# Reviewing an antibody Fv against a viral KTSC domain-containing protein

Target sequence: MNKQEILNEFRKKQYFAFSFQKADGSVRYALGTNDNEYISKYWNPSKEGGYEEPEDVVRYFDVDANAWRSFRVDRFISMEPY

Starting Fv: VH: QVQLQQSGADLVRPGASVKLSCTASGFDLTGANMHWVKQRPEQGLEWIGRIIVLINLVKYAPKFQDKATLTADTSSNTAYLQLSSLTSEDTAVYYCGRNGQQSSWGQGTTLTVSS VL: DIVMTQSQKLMSTSVGDRVSITCKASQIVDDELAWYQQKPGQSPKPLIYLASNRHTGVPDRFTGSGSGTDFTLTINNVQSDDLADYFCLQNYDTPLTFGAGTKLELK

In silico complex, binder last:
């Protein structure tokens, strides 16, 4: 899947599960959210400096980390049920 | 004032089950990611699991997968840890808490499993 | 599982000193490292989240630093109230794992 297709899948639900391969070769089964009310409890946009996301990377708010995480587009495996 | 009030100390027999409680005040449990941790003097702190309360989604550490059950009751603002088939290895202090920027932890519940 | 190693089990210090407590992860955990303080008979008290951010109410003499695998909690101008056990916790991968702790005591 390309980056836009992944982002479209993430936007379908407020909470979304997926898998990707980490840099060390292992698989992460992640739970992300688009819920701004949830995110605002753990992250303040006014504290974020000039952050530029590479074209081949997707950023998501990880509910287990309560923080932003990212992964490479070419390491995406699949959307997961939860 | 944010608080997590845990149930009182308990003394139970091997083979039984116990349900420990953790009641939140000062915030709504519905929007919380609640964690449970076991502490023994020689073994240190061990993560049991967490529950994403809003969607009722639980993840367990592998060693607790068949021991622990995490639930929550949003109407009473209370999270629960149920431990089954108790043995002396389950004798510990158990904490509930939140991670990250909103971190807050309960006072702990001492569980003693004894013949 | 990610192993968190605190190589110093016990550290002796004096009031007014600067101490550094280290924590090493067995693999990269980015900045997903927290520090906790625990006194006897009490629950863990959060000090630092995301490697370097102080929790509300934590004095600025507590400083967290590091990323990747090597992390440090530095306590400047140690006070008698700082005598406790200190634990690191990684939140990068499940199961979440703690260091074994470092006890800070007076000389």
């Amino acid at each position: 899947m390309n980056k836009q297709e992944i982002l479209n899948e993430f936007r379908k639900k407020q909470y979304f599960a997926f898998s990707f391969q980490k840099a060390d070769g292992s698989v992460r089964y992640a739970l992300g959210t688009n819920d701004n009310e949830y995110i605002s409890k753990y992250w303040n946009p006014s504290k974020e400096g000039g952050y530029e996301e590479p074209e081949d990377v997707v950023r998501y708010f990880d509910v287990d980390a309560n923080a932003w995480r990212s992964f490479r587009v070419d390491r995406f495996i699949s959307m997961e049920p939860y | 004032q944010v608080q997590l009030q845990q149930s009182g100390a308990d003394l139970v027999r091997p083979g039984a089950s116990v349900k420990l409680s953790c009641t939140a005040s000062g915030f709504d449990l519905t929007g919380a990611n609640m964690h449970w941790v076991k502490q023994r003097p020689e073994q240190g702190l061990e993560w049991i699991g967490r529950i994403i309360v809003l969607i009722n989604l639980v993840k367990y550490a592998p060693k607790f997968q068949d021991k622990a059950t995490l639930t929550a009751d949003t109407s009473s603002n209370t999270a629960y840890l149920q431990l089954s088939s108790l043995t002396s290895e389950d004798t510990a202090v158990y904490y509930c808490g939140r991670n990250g920027q909103q971190s807050s932890w309960g006072q702990g519940t001492t569980l003693t499993v004894s013949s | 599982d990610i192993v968190m190693t605190q190589s110093q089990k016990l550290m002796s210090t004096s009031v007014g000193d600067r101490v550094s407590i280290t924590c090493k992860a067995s693999q990269i955990v980015d900045d997903e490292l927290a520090w906790y303080q625990q006194k006897p008979g009490q629950s863990p008290k959060p000090l630092i989240y995301l490697a370097s951010n102080r929790h509300t109410g934590v004095p600025d003499r507590f400083t967290g630093s590091g990323s990747g695998t090597d992390f440090t909690l530095t306590i400047n101008n140690v006070q008698s109230d700082d005598l406790a056990d200190y634990f690191c916790l990684q939140n990068y991968d499940t199961p979440l794992t703690f260091g074994a702790g470092t006890k800070l005591e007076l000389k």

Binder residues carry the prefix H: (heavy chain) or L: (light chain), and target residues carry none. Numbering runs sequentially along each chain. All structures and outcomes here were computed, and none was measured.

The site combined strands, loops and a helix. In the starting model, CDR-H2 rested on Tyr15, Leu31, Val63 and Tyr82, while H:Gln102 met the helical Lys41 and Tyr42. H:Arg50 paired with the loop residue Asp64, and light-chain carboxylates engaged Lys22, Arg28 and Arg69. Each step was compared with the reference, the best design so far, which was initially the starting Fv.

## Step 1: H:N99T and H:G100R

Neither H:Asn99 nor H:Gly100, both in CDR-H3, had a steady target contact. With threonine and arginine in their places, predicted affinity was lower. The variant could not be placed reliably on the target, and the two effects could not be separated.

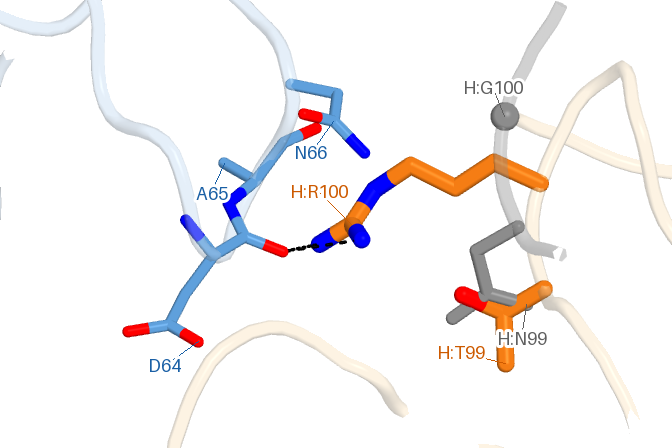
H:N99T and H:G100R with Asp64, Ala65 and Asn66, showing old side chains in gray, new ones in orange and target residues in blue. These views use one predicted model apiece and draw its polar contacts as dashes; some don't hold up in repeat predictions, and the text doesn't count them.

## Step 2: H:G100R

Arginine alone replaced H:Gly100, which had no lasting contact. The modelled interface deteriorated sharply, and no dependable pose emerged. Exchanging a flexible glycine for a long, charged residue may have disturbed CDR-H3 in this sequence background.

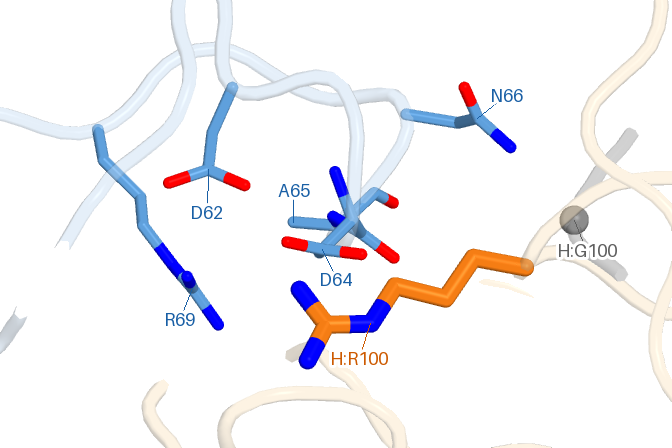
H:G100R laid onto the reference pose, with Asp62, Asp64, Ala65, Asn66 and Arg69.

## Step 3: H:G31T and H:G100R

The same arginine was combined with threonine at H:Gly31, a CDR-H1 residue that grazed Tyr38 and Lys41. By the model, this variant was less likely to bind, and its placement was uncertain. The loss was milder than with arginine alone, so nothing suggested that threonine was responsible.

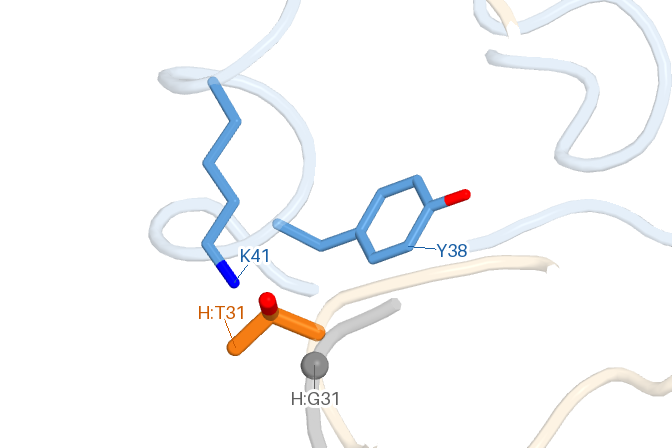
H:G31T laid onto the reference pose, with Tyr38 and Lys41.

## Step 4: L:D93Y

L:Asp93 in CDR-L3 formed salt bridges with Lys22 and Arg28. Substituting tyrosine was expected to reduce affinity greatly. No trustworthy pose was found, but a neutral ring probably could not replace a carboxylate between these positive charges.

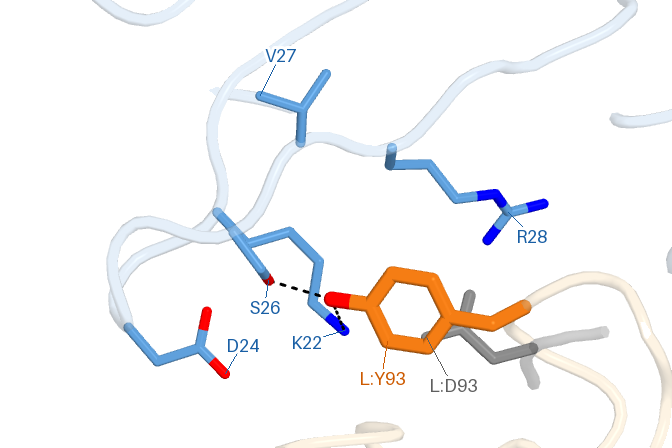
L:D93Y with Lys22, Asp24, Ser26, Val27 and Arg28.

## Step 5: H:N99L

Leucine, similar in size but nonpolar, replaced H:Asn99, which had no steady partner on the target. The modelled interaction got weaker and the binding position became unclear. The polar amide may have mattered to the loop, though the contacts offered no explanation.

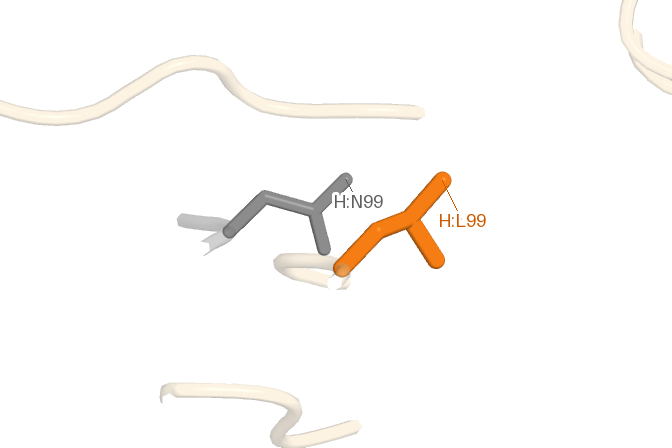
H:N99L, with no target residue near enough to be drawn.

## Step 6: L:D93G

Glycine removed the side chain through which L:Asp93 paired with Lys22 and Arg28. Predicted affinity was much lower, with no reliable pose. Since a bulky and a minimal replacement both fared badly, the lost negative charge was the likeliest shared cause.

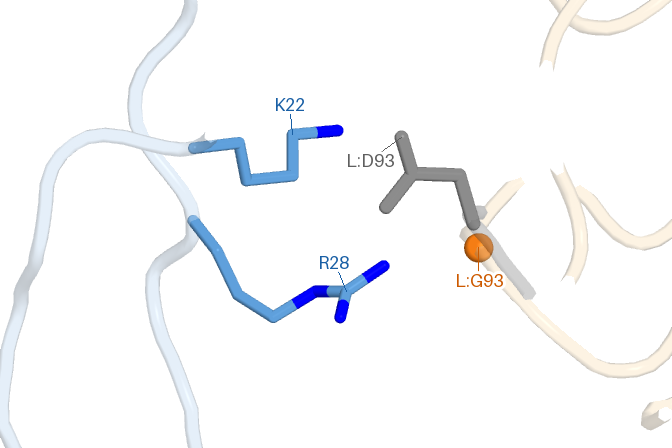
L:D93G laid onto the reference pose, with Lys22 and Arg28.

## Step 7: L:L50Y

L:Leu50 in CDR-L2 only brushed Ala67. The tyrosine variant was less likely to bind, by the model, and its orientation was unresolved. The larger ring may have fitted this edge poorly.

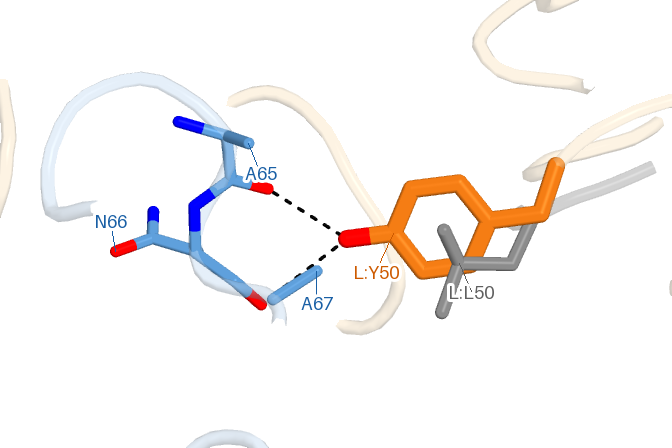
L:L50Y with Ala65, Asn66 and Ala67.

## Step 8: H:Q101K

Lysine replaced H:Gln101, a CDR-H3 residue in faint contact with Tyr42. The modelled interface deteriorated, leaving no credible pose. Added positive charge near Lys41 was one possible reason.

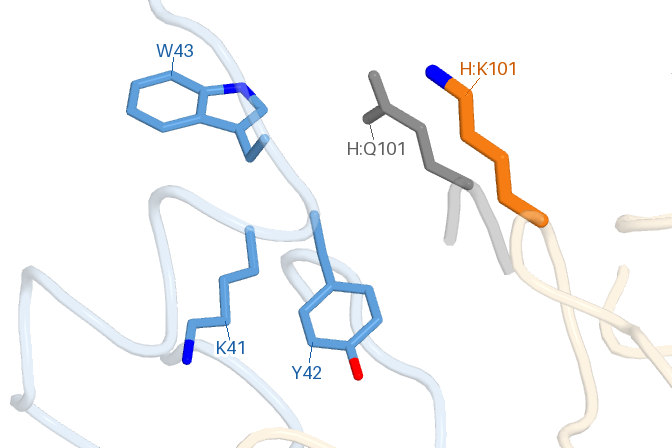
H:Q101K with Lys41, Tyr42 and Trp43.

## Step 9: H:R50Q

H:Arg50 in CDR-H2 made a salt bridge with Asp64. Changing it to glutamine was expected to reduce affinity. The complex was too uncertain to inspect, but a shorter, neutral amide would presumably compensate the aspartate's charge less well.

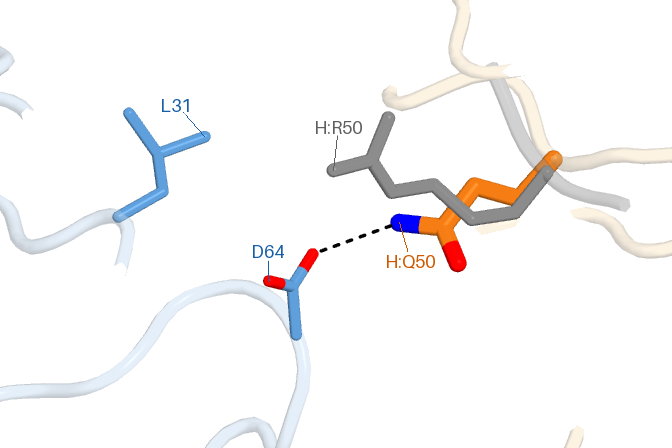
H:R50Q with Leu31 and Asp64.

## Step 10: L:N91G

In CDR-L3, L:Asn91 hydrogen-bonded to the Asp64 backbone, and its own backbone bonded to Arg69. With glycine there, the modelled interaction got weaker and no pose was convincing. Losing the amide and loosening the loop could both have contributed.

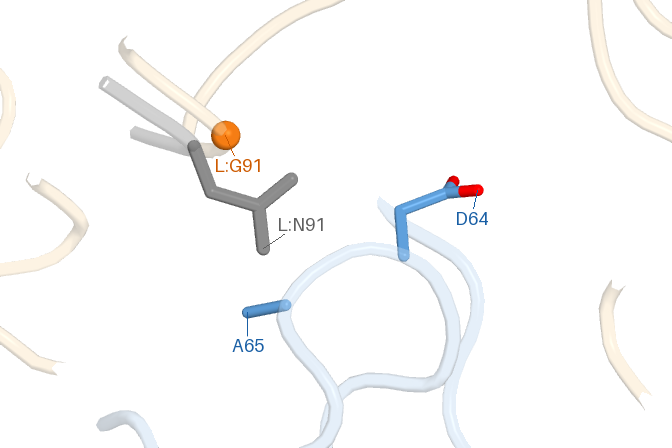
L:N91G with Asp64 and Ala65.

## Step 11: L:Q27Y

Tyrosine replaced L:Gln27 in CDR-L1, which lay at the margin of the interface by Asp24. Predicted affinity fell steeply, and the variant lacked a reliable placement. So light an original contact did not explain so large a loss. The starting Fv remained the reference.

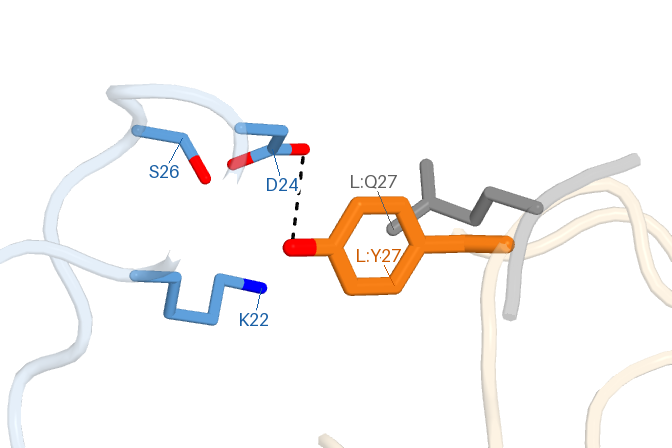
L:Q27Y with Lys22, Asp24 and Ser26.

## Step 12: H:G31T and H:L54V

H:Gly31 skimmed Tyr38 and Lys41, while H:Leu54 in CDR-H2 lay against Tyr15. With threonine and valine in their places, the modelled interface improved, and both were carried into the new reference.

H:Thr31 packed against Lys41 and hydrogen-bonded to Tyr42 through its own backbone. The smaller H:Val54 kept the Tyr15 contact. Together they may have seated the heavy chain more snugly by the helix, but neither was tested alone.

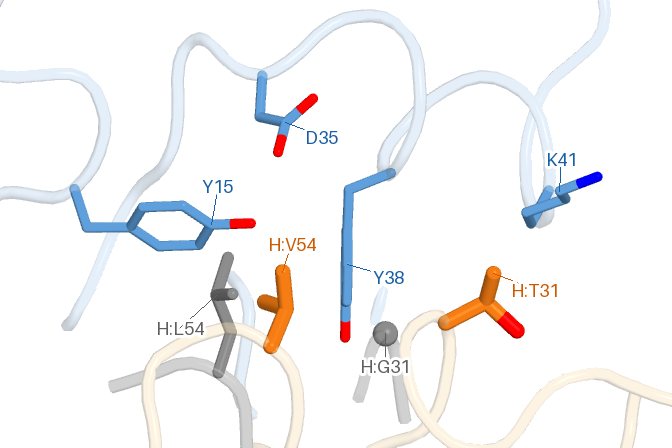
H:G31T and H:L54V with Tyr15, Asp35, Tyr38 and Lys41.

## Step 13: H:I55L and H:G100R

H:Ile55 in CDR-H2 rested on Tyr15, and H:Gly100 still had no steady contact. Introducing leucine and arginine made the design more likely to bind, by the model, and it became the reference.

H:Leu55 stayed on Tyr15. H:Arg100 formed a salt bridge with Asp64 and packed against Ala65, despite the like charge of Arg69 nearby. H:Asn33 gained a hydrogen bond to the Asp64 backbone, H:Ile52 shifted from Val63 to Asp64, and H:Asn99 bonded to Tyr42. Meanwhile H:Gln102 lost its Lys41 backbone bond and its Tyr42 packing.

Arginine had appeared only in poorer variants before, so its usefulness probably depended on the surrounding heavy-chain mutations. Its share of the gain could not be separated from leucine's.

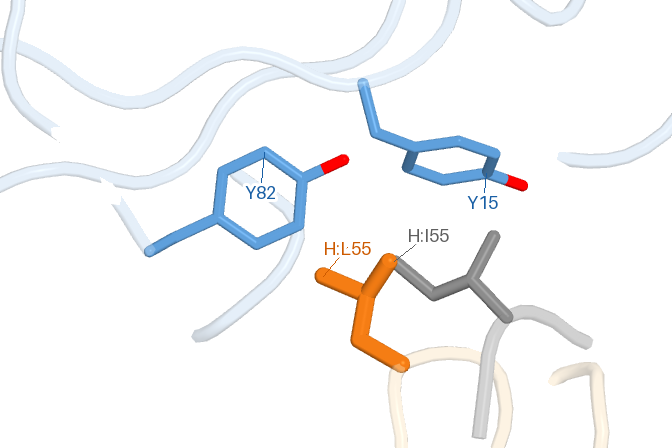
H:I55L with Tyr15 and Tyr82.

## Step 14: H:V54I and H:N99L

By now H:Val54 touched Tyr15 and Tyr38, while H:Asn99 hydrogen-bonded to Tyr42 and Asn66 and packed against the latter. Isoleucine and leucine at these positions gave lower predicted affinity, and the reference stood.

H:Ile54 retained only Tyr38, and H:Leu99 had no steady contact. H:Arg100 traded its Asp64 salt bridge for a bond to the Ala65 backbone. Leucine's side chain cannot hydrogen-bond, and it had also hurt in step 5, making it a likely cause, although isoleucine may have contributed.

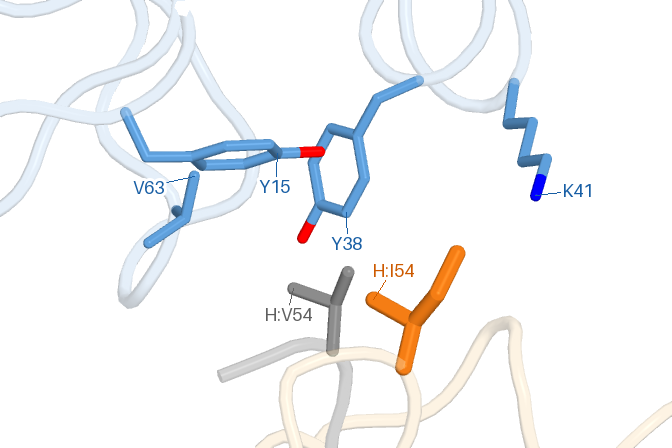
H:V54I with Tyr15, Tyr38, Lys41 and Val63.

## Step 15: L:P95A

Alanine replaced L:Pro95, a CDR-L3 residue without a steady target contact. This mutation was expected to enhance affinity and was kept in the reference.

L:Ala95 made no steady contact either. However, neighboring L:Thr94 now hydrogen-bonded to Asp64 and packed against it, and H:Arg100 added a bond to the Asp64 backbone. Removing proline's constraint probably let CDR-L3 settle closer to the aspartate.

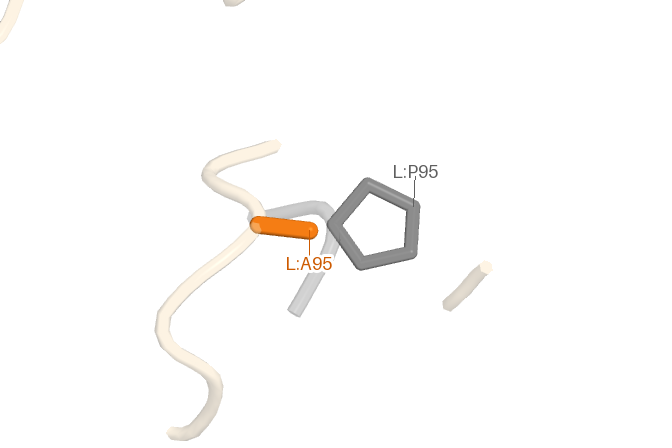
L:P95A, with no target residue within drawing range.

## Step 16: H:R100G and L:Y92L

H:Arg100 engaged Asp64 and Ala65 close to Arg69, while the backbone of L:Tyr92 in CDR-L3 bonded to Arg69. With glycine and leucine substituted, the modelled interaction got weaker, and neither mutation was retained.

The pose shifted. H:Gly100 had no steady contact, and L:Leu92 packed against Arg28, which also took over its backbone bond. H:Ile52 returned from Asp64 to Val63, H:Gln102 regained Tyr42, and L:Gln27 bonded to Lys22. The bonds from H:Asn99 to Tyr42 and from H:Gln101 to the Ala65 backbone disappeared. This partial reversal of step 13 suggested that arginine helped hold the newer arrangement, though the accompanying leucine prevented a firm attribution.

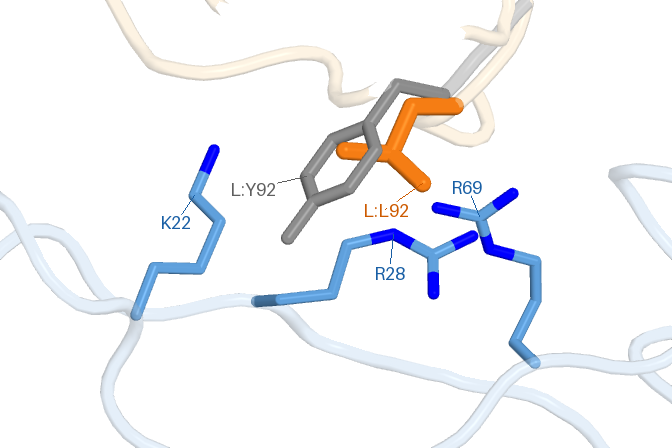
L:Y92L with Lys22, Arg28 and Arg69, the old binder laid onto the new pose.

## The resulting design

The overall best came from step 15 and carried H:G31T, H:L54V, H:I55L, H:G100R and L:P95A. By the model, it was far more likely to bind than the starting Fv, although confidence in its interface was only moderate.

Final sequence: VH: QVQLQQSGADLVRPGASVKLSCTASGFDLTTANMHWVKQRPEQGLEWIGRIIVVLNLVKYAPKFQDKATLTADTSSNTAYLQLSSLTSEDTAVYYCGRNRQQSSWGQGTTLTVSS VL: DIVMTQSQKLMSTSVGDRVSITCKASQIVDDELAWYQQKPGQSPKPLIYLASNRHTGVPDRFTGSGSGTDFTLTINNVQSDDLADYFCLQNYDTALTFGAGTKLELK

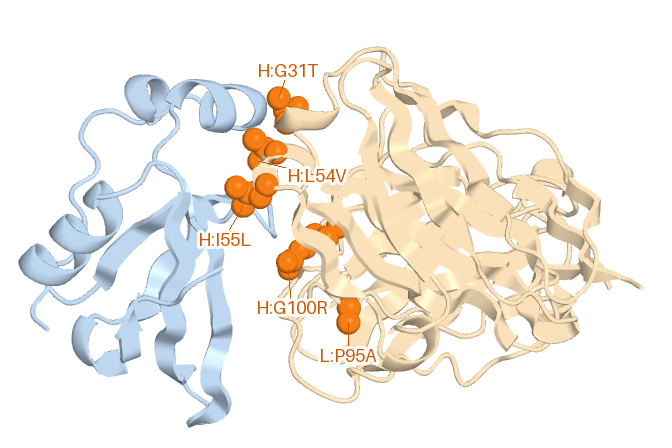
The whole final complex, with the target in pale blue, the binder in pale orange and side chains that differ from the start as orange spheres.

## What this target wants from a binder

The predictions favored surrounding Asp64 with positive charge and hydrogen bonds. H:Arg50 and H:Arg100 supplied salt bridges, L:Thr94 a hydroxyl, and H:Asn33 bonds to the Val63 and Asp64 backbone. Alanine at L:95 appeared to help indirectly. Arginine at H:100 was favored only alongside the other heavy-chain mutations.

The basic residues were matched by carboxylates, with L:Asp93 on Arg28 and L:Glu32 on Arg69, though only the former was tested. Aliphatic side chains suited the nonpolar patch: H:Val54 on Tyr15 and Tyr38, H:Leu55 on Tyr15 and Tyr82, and H:Leu57 on Leu31. Small polar residues suited the helix and its surroundings, with H:Thr31 at Lys41 and Tyr42, and H:Asn99 linking Tyr42 and Asn66.

The predictions argued against removing the charge at L:93 or H:50, and against leucine at H:99, lysine at H:101, glycine at L:91, and tyrosine at L:27 or L:50. Most of those variants were tried only in the starting background and lacked a reliable pose, so the reasons for their losses remained inferences.